The BrnT family toxin from Spirochaetaceae posed a mixed chemical problem: the site combined aromatic and aliphatic side chains with a few charges and exposed backbone groups. A nanobody had to cover the greasy parts without leaving the polar ones short of partners.

Target sequence: MIFEWDEKKNEINKSRHHISFEDARYVFADPFAVTRVDYNEEEPRWQIMGHIGTELLVLAVYAMRNRNGEEVIRIISARKATS

Starting nanobody: QVQLVESGGGLVQAGGSLRLSCAASGRISSDDQLGWFRQAQGKEREFVATIIWGGGPTYYTNSVKGRFTISRDDATNTVYLQMNSLKPEDTAIYYCAARRGLRLRGFDDPEDIDYWGQGTQVTVSS

Here is the predicted structure of the unmutated complex.
């Protein structure tokens, strides 16, 4: 599986939410992460909520792409999840 | 092609410690996940712990948190499971597992594992 993102959006996300997309992709390593469909888009988007490390709970928004027969996860945003 | 060989299992008294080793042969990339599952007699194979090869967070099933530590040695392509404060309910065959890259399906799903070791028995007596 391949990850991609817009680098300008990654810099904004680091500035605004203090999470890089490089680190946010680790939420996909959390075996206990949960996913759901995002309702408010013309193109399908998904949300994943999971941990990075012991204390950082992250909500990331992503889209799925297919490039030359390979699945690609496009990270759109990521932020700390509030309780 | 990755081959996984476990070692370090055995018989130990409750409260004891064991360290399992999993030697990986072949090419391992930084986003690959390696980890451990276990299967007690009459039960389904269950996730224990995972580590991302290139570094980053580790994850554990709740029943082993604080007692087990997963680690790796890049120089020897080896993943370790340090098991402390062992309990009889930890008795199982322990399997090394690996998969290519980070994926949407959790590492806890055995159907999404690409490579398995043959297993090593851990028996904890009371």
């Amino acid at each position: 599986m391949i990850f991609e993102w817009d680098e300008k959006k990654n810099e904004i996300n680091k500035s605004r939410h203090h999470i890089s997309f490089e680190d946010a992709r680790y939420v996909f390593a959390d075996p206990f992460a949960v996913t759901r469909v995002d309702y408010n888009e013309e193109e399908p988007r998904w949300q994943i909520m999971g941990h990075i490390g012991t204390e950082l709970l992250v909500l990331a928004v992503y889209a799925m792409r297919n490039r030359n027969g390979e699945e690609v996860i496009r990270i759109i945003s990521a932020r700390k999840a509030t309780s | 092609q990755v081959q996984l060989v476990e070692s370090g299992g055995g018989l130990v008294q409750a409260g004891g410690s064991l360290r399992l080793s999993c030697a990986a042969s072949g090419r391992i990339s930084s986003d690959d996940q390696l980890g451990w599952f276990r299967q007690a007699q009459g039960k389904e194979r269950e996730f224990v712990a995972t580590i991302i090869w290139g570094g980053g967070p580790t994850y554990y099933t709740n029943s082993v948190k604080g007692r087990f530590t997963i680690s790796r040695d890049d120089a020897t392509n080896t993943v370790y499971l340090q098991m402390n404060s062992l309990k009889p309910e930890d008795t199982a065959i322990y399997y090394c597992a690996a998969r290519r890259g980070l994926r949407l399906r959790g590492f806890d799903d055995p159907e999404d594992i690409d490579y398995w070791g043959q297993g090593t028995q851990v028996t904890v007596s009371s």

All structures and outcomes here came from computational prediction, and none from experiment. Numbering runs sequentially along each chain, without an antibody scheme. Every replacement was in the nanobody, and each variant was compared with the parent, meaning the best design up to that point.

## Variant 1: Y59K + L102I + L104F

Tyr59 in CDR2 hydrogen-bonded to the backbone of the target's Tyr26 and His51. In CDR3, Leu102 lay against the target's Phe3, Arg25, Tyr26 and Ala29, and Leu104 against its Met1, Phe28, Tyr62, Met64 and Ile73. The combination was predicted to weaken binding greatly. No reliable complex emerged, so the loss could not be traced to any one replacement.

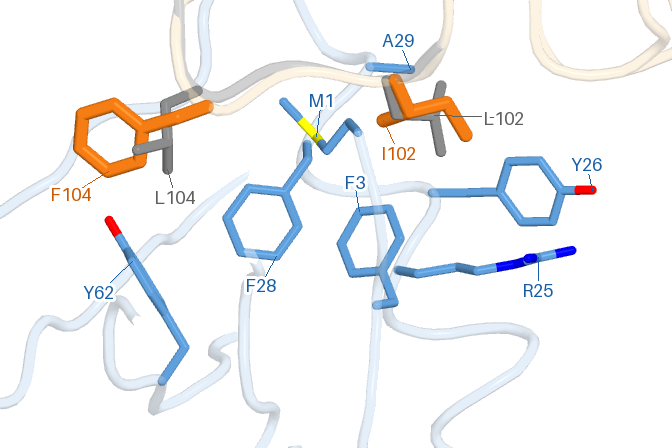
L102I and L104F near the target's Phe3, Tyr26 and Phe28, with old side chains gray, new ones orange and target residues blue. In every panel, a dashed line is a polar contact in that particular model; the text counts only contacts that most of the models share.

## Variant 2: L104Q + D108N

Leu104 occupied that largely hydrophobic patch, while Asp108, also in CDR3, rested on the target's Pro31. This pair was predicted to improve binding and became the parent. Gln104 gave up most of the leucine's contacts, but reached the target's Trp46 and hydrogen-bonded to its Tyr62. Asn108 added a hydrogen bond to the Pro31 backbone, plausibly because an amide can donate to a carbonyl where a carboxylate cannot. Either replacement could have supplied the gain.

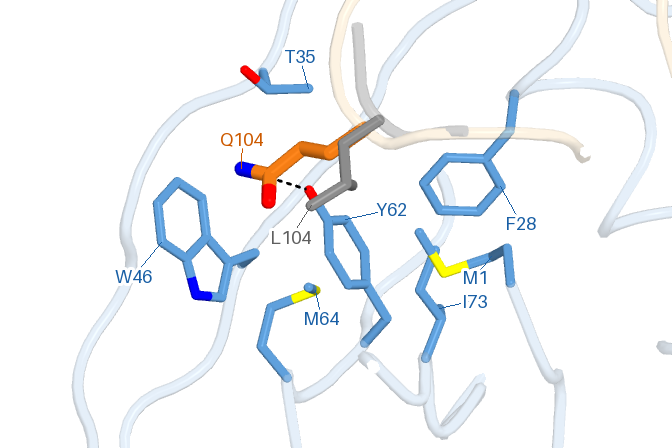
L104Q beside the target's Phe28, Trp46 and Tyr62.

## Variant 3: Q33A

Gln33 in CDR1 touched the target's Ala29 and hydrogen-bonded to its backbone. Trimming it to alanine was predicted to impair binding severely, and the nanobody could no longer be placed with confidence. A methyl group has neither the reach nor the polarity for that bond, which suggested that the glutamine helped anchor the interface.

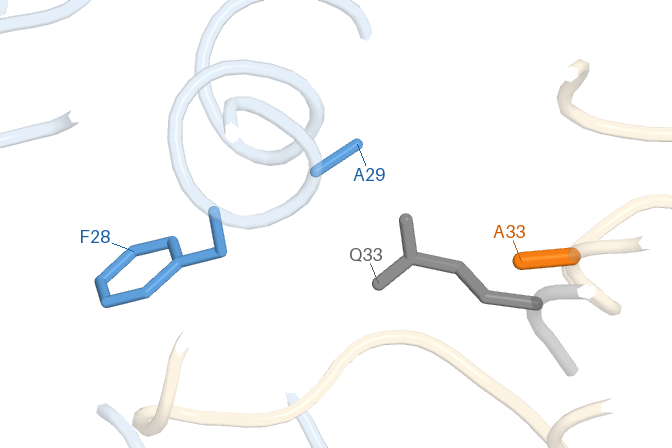
Q33A next to the target's Phe28 and Ala29.

## Variant 4: P57I + Y59K

Pro57 in CDR2 contacted the target's Tyr26 and Ile52, and Tyr59 covered the target's Ala29, Asp30, Pro31 and His51. Binding was predicted to weaken sharply, with no trustworthy geometry to inspect. Y59K had now appeared in both this variant and the first, hinting that flexible, charged lysine was a poor substitute for the ring.

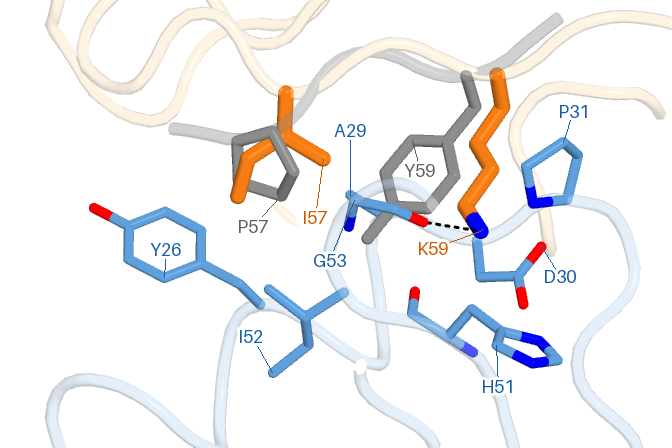
Y59K and P57I near the target's Tyr26, Pro31, His51 and Ile52.

## Variant 5: G106S

Gly106 in CDR3 only grazed the target's Pro31. Serine was predicted to strengthen binding and was carried forward. It sat against Pro31 and hydrogen-bonded to that residue's backbone. A small polar side chain apparently fitted the available space, and losing glycine's flexibility may also have steadied the loop.

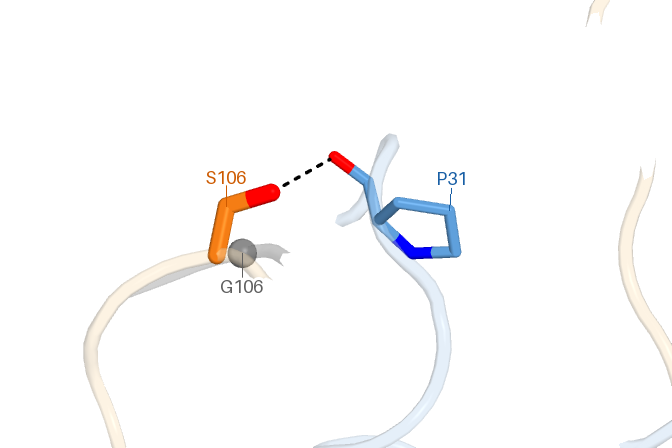
G106S beside the target's Pro31.

## Variant 6: I52L + Y59I + F107I

The nanobody's Ile52 touched the target's Tyr26 and Ala29, Tyr59 bonded to the target's His51 backbone, and Phe107 in CDR3 brushed the target's Pro31. Together, the replacements were predicted to impair binding heavily. The docking became uncertain. Isoleucine lacks tyrosine's flat face and hydroxyl, a possible cause that this variant did not isolate.

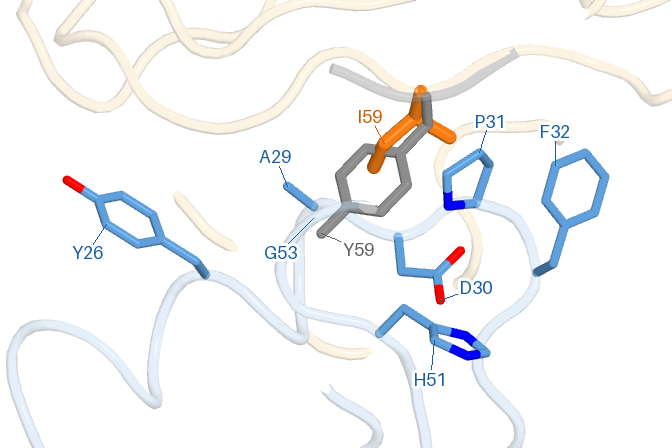
Y59I, overlaid on the earlier design's pose, near the target's Ala29, Pro31 and His51.

## Variant 7: D31G + Y59R

Asp31 in CDR1 formed a salt bridge with the target's Arg25, and Tyr59 lay across the target's Ala29 to Pro31 stretch. This variant was predicted to weaken binding drastically and gave no dependable arrangement. Glycine could not pair with the arginine, and position 59 had lost its ring, so either might have been responsible.

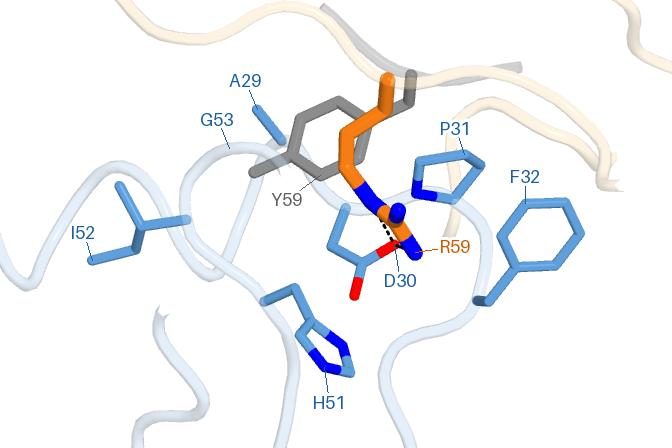
Y59R near the target's Asp30, Pro31 and His51.

## Variant 8: D31P + Y59W + Q104I

Asp31 paired with the target's Arg25, Tyr59 bonded to its His51 backbone, and Gln104 bonded to its Tyr62. The set was predicted to impair binding, though less than the earlier losses. Trp59 reproduced the tyrosine's contacts, including the hydrogen bond, suggesting that another aromatic donor could fit. The new proline made no lasting contact, and Ile104 traded Tyr62 for the target's Phe28, Met64 and Ile73. The lost polar interactions may have explained the decline.

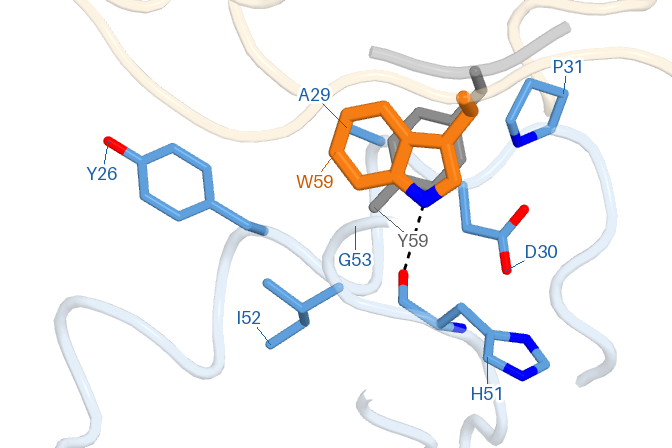
Y59W among the target's Ala29, Asp30, Pro31 and His51.

## Variant 9: I52L

The nanobody's Ile52, in CDR2, lay against the target's Tyr26 and Ala29. Leucine was predicted to leave binding about the same, so the parent stayed. Leu52 kept only Tyr26, and Pro57 lost its contacts, while Leu102 gained the target's Phe28. These shifts may have offset each other.

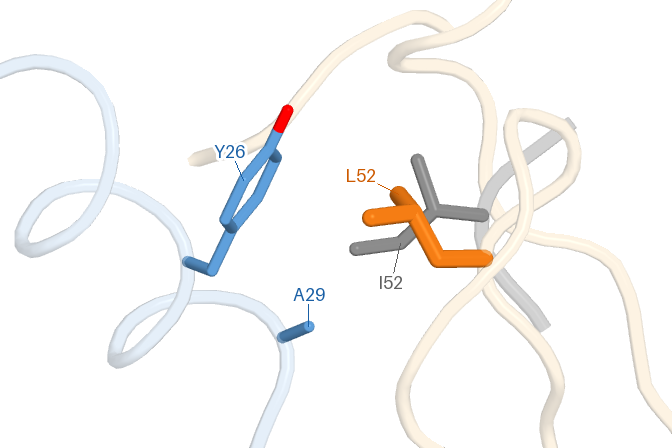
I52L beside the target's Tyr26 and Ala29.

## Variant 10: P57Y + Q104P + D112G

Pro57 touched the target's Tyr26 and Ile52, Gln104 bonded to its Tyr62, and Asp112 in CDR3 had no consistent partner on the target. The trio was predicted to strengthen binding and became the new parent.

Tyr57 kept the proline's contacts and extended to the target's Gly53. Pro104 nestled against the target's Phe28, Tyr62, Met64 and Ile73, while Gly112 stayed out of contact. Elsewhere, the nanobody's Arg99 gained a hydrogen bond to the Phe28 backbone, and Leu102 reached Phe28 too. Proline may have shaped CDR3 favorably while covering the patch, but the credit could not be divided.

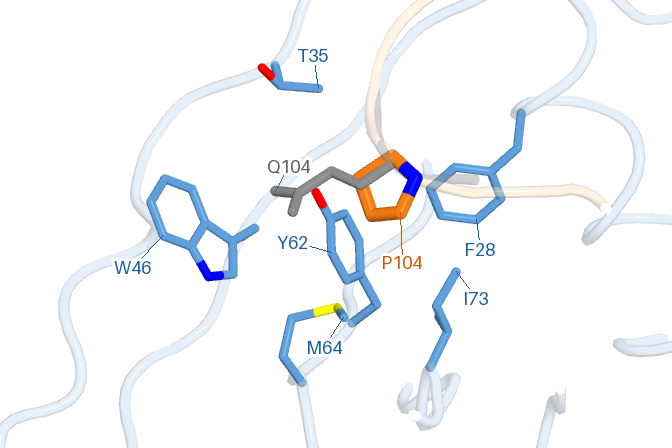
Q104P among the target's Phe28, Tyr62, Met64 and Ile73.

## Variant 11: T50I + R103V + N108W

Thr50 in CDR2 and Asn108 both touched the target's Pro31, the latter also through a backbone hydrogen bond. Arg103 in CDR3 leaned on the target's Met1. These replacements were predicted to weaken binding substantially, and no convincing complex formed in the model. Crowding around Pro31 was one possible reason, since both of those neighbors had grown.

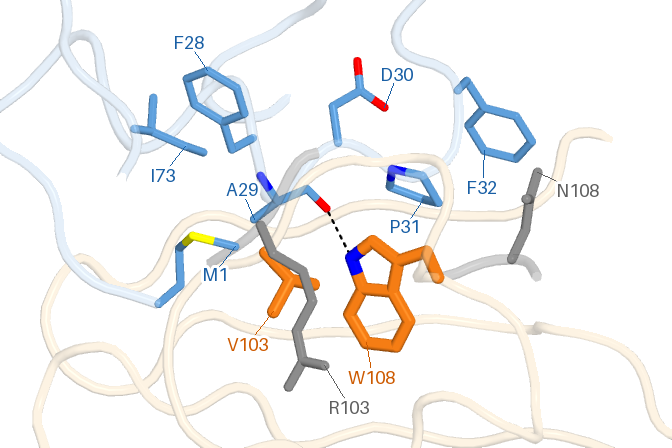
N108W and R103V near the target's Met1 and Pro31.

## Variant 12: I52L

In the updated parent, the nanobody's Ile52 still contacted the target's Tyr26 and Ala29. Again, leucine was predicted to make little difference to binding and was not kept. This time it preserved both contacts, so the position seemed to accept either branching pattern. That made I52L an unlikely sole cause of the loss in variant 6.

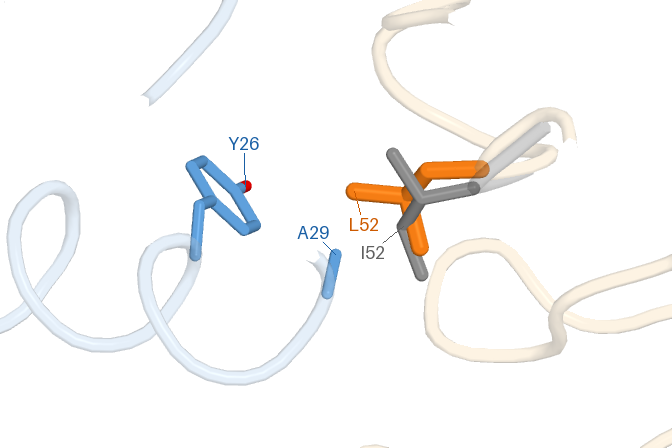
I52L against the target's Tyr26 and Ala29.

## Variant 13: L102E

Leu102 sat among the target's Phe3, Arg25, Tyr26, Phe28 and Ala29. Glutamate was predicted to impair binding profoundly, leaving the placement unresolved. Despite the nearby arginine, these surroundings were mostly nonpolar, and stripping water from a carboxylate probably cost more than any charge pairing could repay.

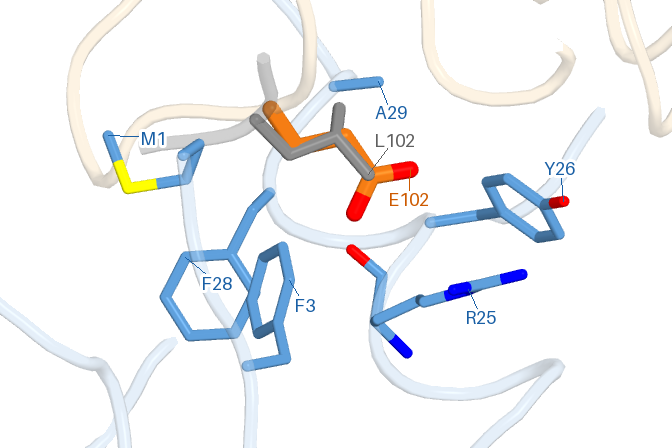
L102E among the target's Phe3, Arg25, Tyr26 and Phe28.

## Variant 14: Q33L + P104R + F107W

Gln33 bonded to the target's Ala29 backbone, Pro104 covered the patch around the target's Met64, and Phe107 skimmed the target's Pro31. Binding was predicted to weaken by a wide margin. Leu33 still touched Ala29 but lost the hydrogen bond. Arg104 bonded to the target's Tyr62 and reached its Trp46, and Trp107 settled onto Pro31. Meanwhile, Thr50 and Ser106 lost their packing against Pro31, and Arg99 lost its backbone bond. The larger side chains may have displaced useful neighbors.

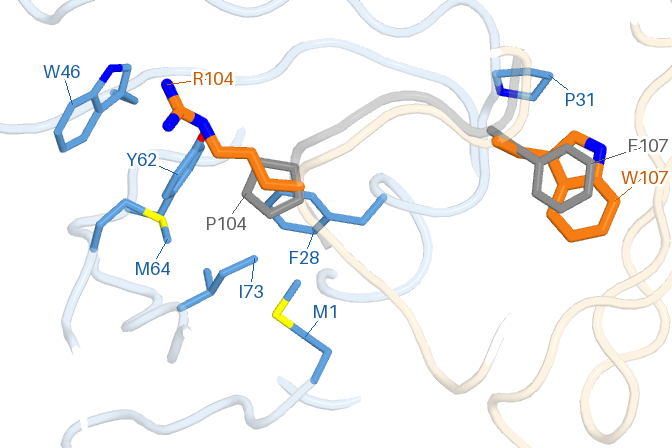
P104R and F107W near the target's Phe28, Pro31, Trp46 and Tyr62.

## Variant 15: R99K

Arg99 in CDR3 hydrogen-bonded to the backbone of the target's Phe28. Lysine was predicted to impair binding greatly. It found no stable partner on the target, Leu102 and Pro104 both lost Phe28, and Thr50 lost the target's Pro31. Since the charge was unchanged, arginine's longer reach and planar set of donors probably mattered, perhaps by holding the loop in place.

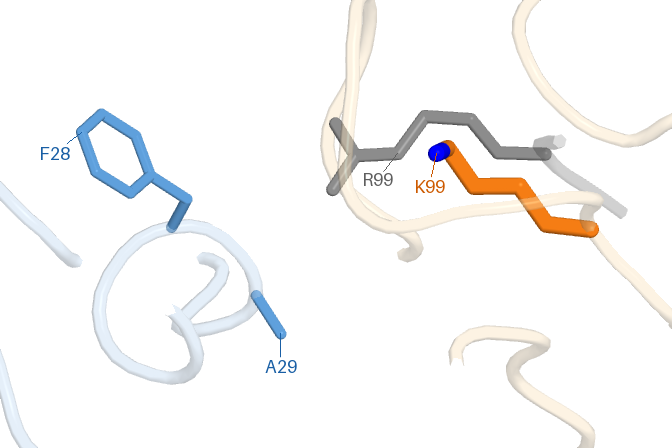
R99K beside the target's Phe28 and Ala29.

## Variant 16: Y57R + L102I + R103S

Tyr57 spanned the target's Tyr26, Ile52 and Gly53, Leu102 lay between its Phe3 and Ala29, and Arg103 touched its Met1. The variant was predicted to weaken binding considerably. Arg57 retained only Tyr26, Ile102 lost the target's Arg25 and Ala29, and Ser103 merely grazed the target's Phe28. The nanobody's Asp31 gained a hydrogen bond to Tyr26, but Arg99 lost its own bond and Ser106 its packing. Thinner coverage overall was the likely problem.

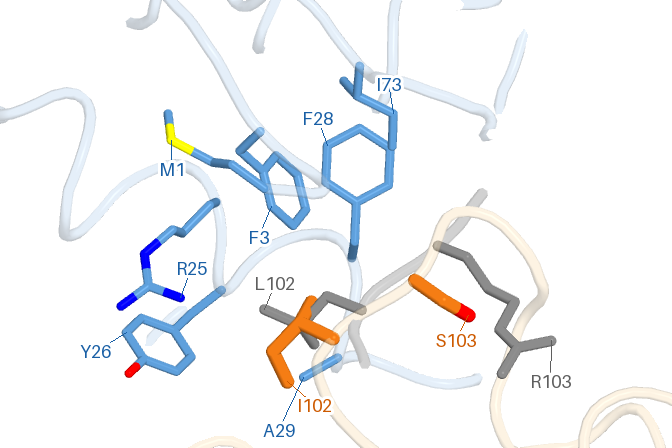
L102I and R103S near the target's Met1, Phe3, Tyr26 and Phe28.

## Variant 17: R99F + G101R + L102I

Arg99 bonded to the target's Phe28 backbone, Leu102 touched the same residue, and Gly101 between them had no regular contact. A steep weakening of binding was predicted, without a credible binding mode. Phenylalanine could not replace arginine's donors, consistent with the lysine result, although the other replacements may have contributed.

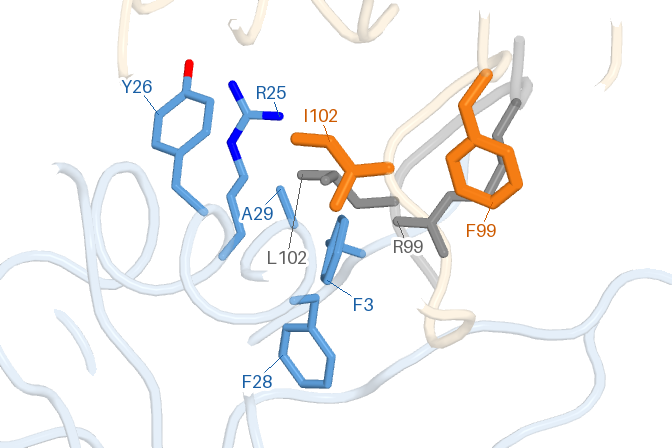
L102I and R99F near the target's Tyr26, Phe28 and Ala29.

## Variant 18: D31I + Y59Q + N108V

Asp31 paired with the target's Arg25, while Tyr59 and Asn108 bonded to the backbone of its His51 and Pro31, respectively. This combination was predicted to impair binding severely, and the model could not settle on a complex. Losing the charge, the ring and the asparagine amide together probably removed too much support.

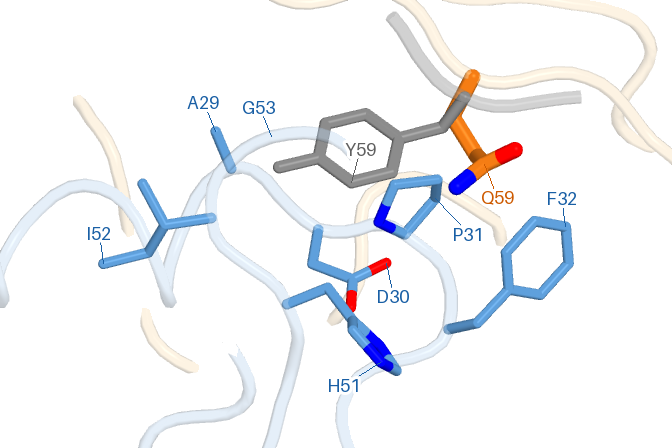
Y59Q near the target's Ala29, Pro31 and His51.

## Variant 19: Q33Y + S106G

Gln33 and Ser106 hydrogen-bonded to the backbone of the target's Ala29 and Pro31, respectively. The pair was predicted to weaken binding greatly. Tyr33 bonded to the backbone of both Ala29 and the target's Phe28, but Arg99 lost its bond there, and Thr50 and the nanobody's Ile52 lost contacts. Gly106 only brushed the target's Asp30 and Pro31. Reversing the earlier serine gain probably hurt, and tyrosine may have competed with Arg99.

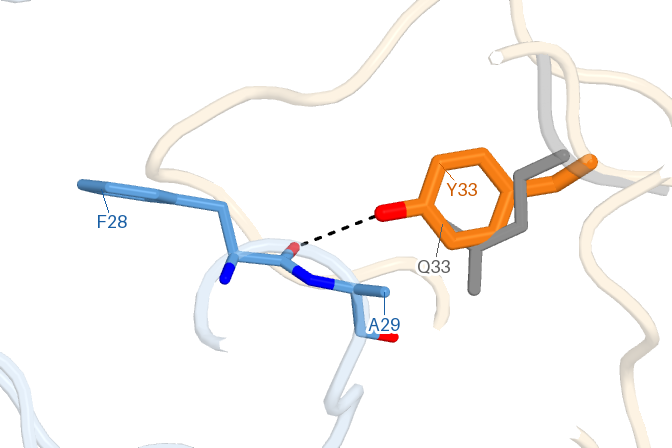
Q33Y beside the target's Phe28 and Ala29.

## The resulting design

Variant 10 was the best overall, carrying P57Y + Q104P + G106S + D108N + D112G relative to the start. It was predicted to bind far more strongly than the starting nanobody, with a confidently modelled interface.

Final sequence: QVQLVESGGGLVQAGGSLRLSCAASGRISSDDQLGWFRQAQGKEREFVATIIWGGGYTYYTNSVKGRFTISRDDATNTVYLQMNSLKPEDTAIYYCAARRGLRPRSFNDPEGIDYWGQGTQVTVSS

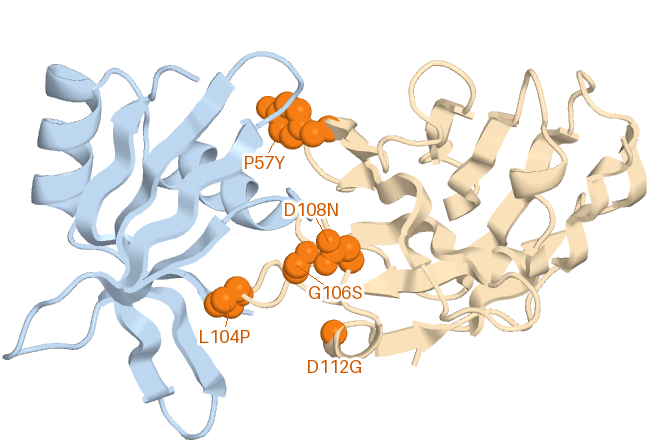
The final complex, with the target pale blue, the nanobody pale orange and side chains that differ from the start shown as orange spheres.

## What the predictions favored

The predictions favored hydrogen-bond donors matched to the target's exposed backbone: Gln33 for Ala29, Arg99 for Phe28, and Ser106 and Asn108 for Pro31. Single replacements supported the first three, whereas Asn108 arrived with another change. The nanobody's Phe47 and Thr50 also lay against the target's Pro31.

Around these anchors, they favored nonpolar coverage: Leu102 against the target's Phe3, Tyr26 and Phe28, and either isoleucine or leucine at nanobody position 52. The best design also placed aromatic rings at 57 and 59, compact Pro104 on the Met64 patch, and Asp31 opposite the target's Arg25. Evidence for those came only from combined replacements, and position 104 had also accommodated glutamine.

The clearest things to avoid were a carboxylate at 102, alanine at 33 and lysine at 99. Every variant that removed the ring at 59, gave up Asp31 or carried L102I also fared worse in the predictions, as did those adding tryptophan at 107 or 108, though none of these changes was tested alone.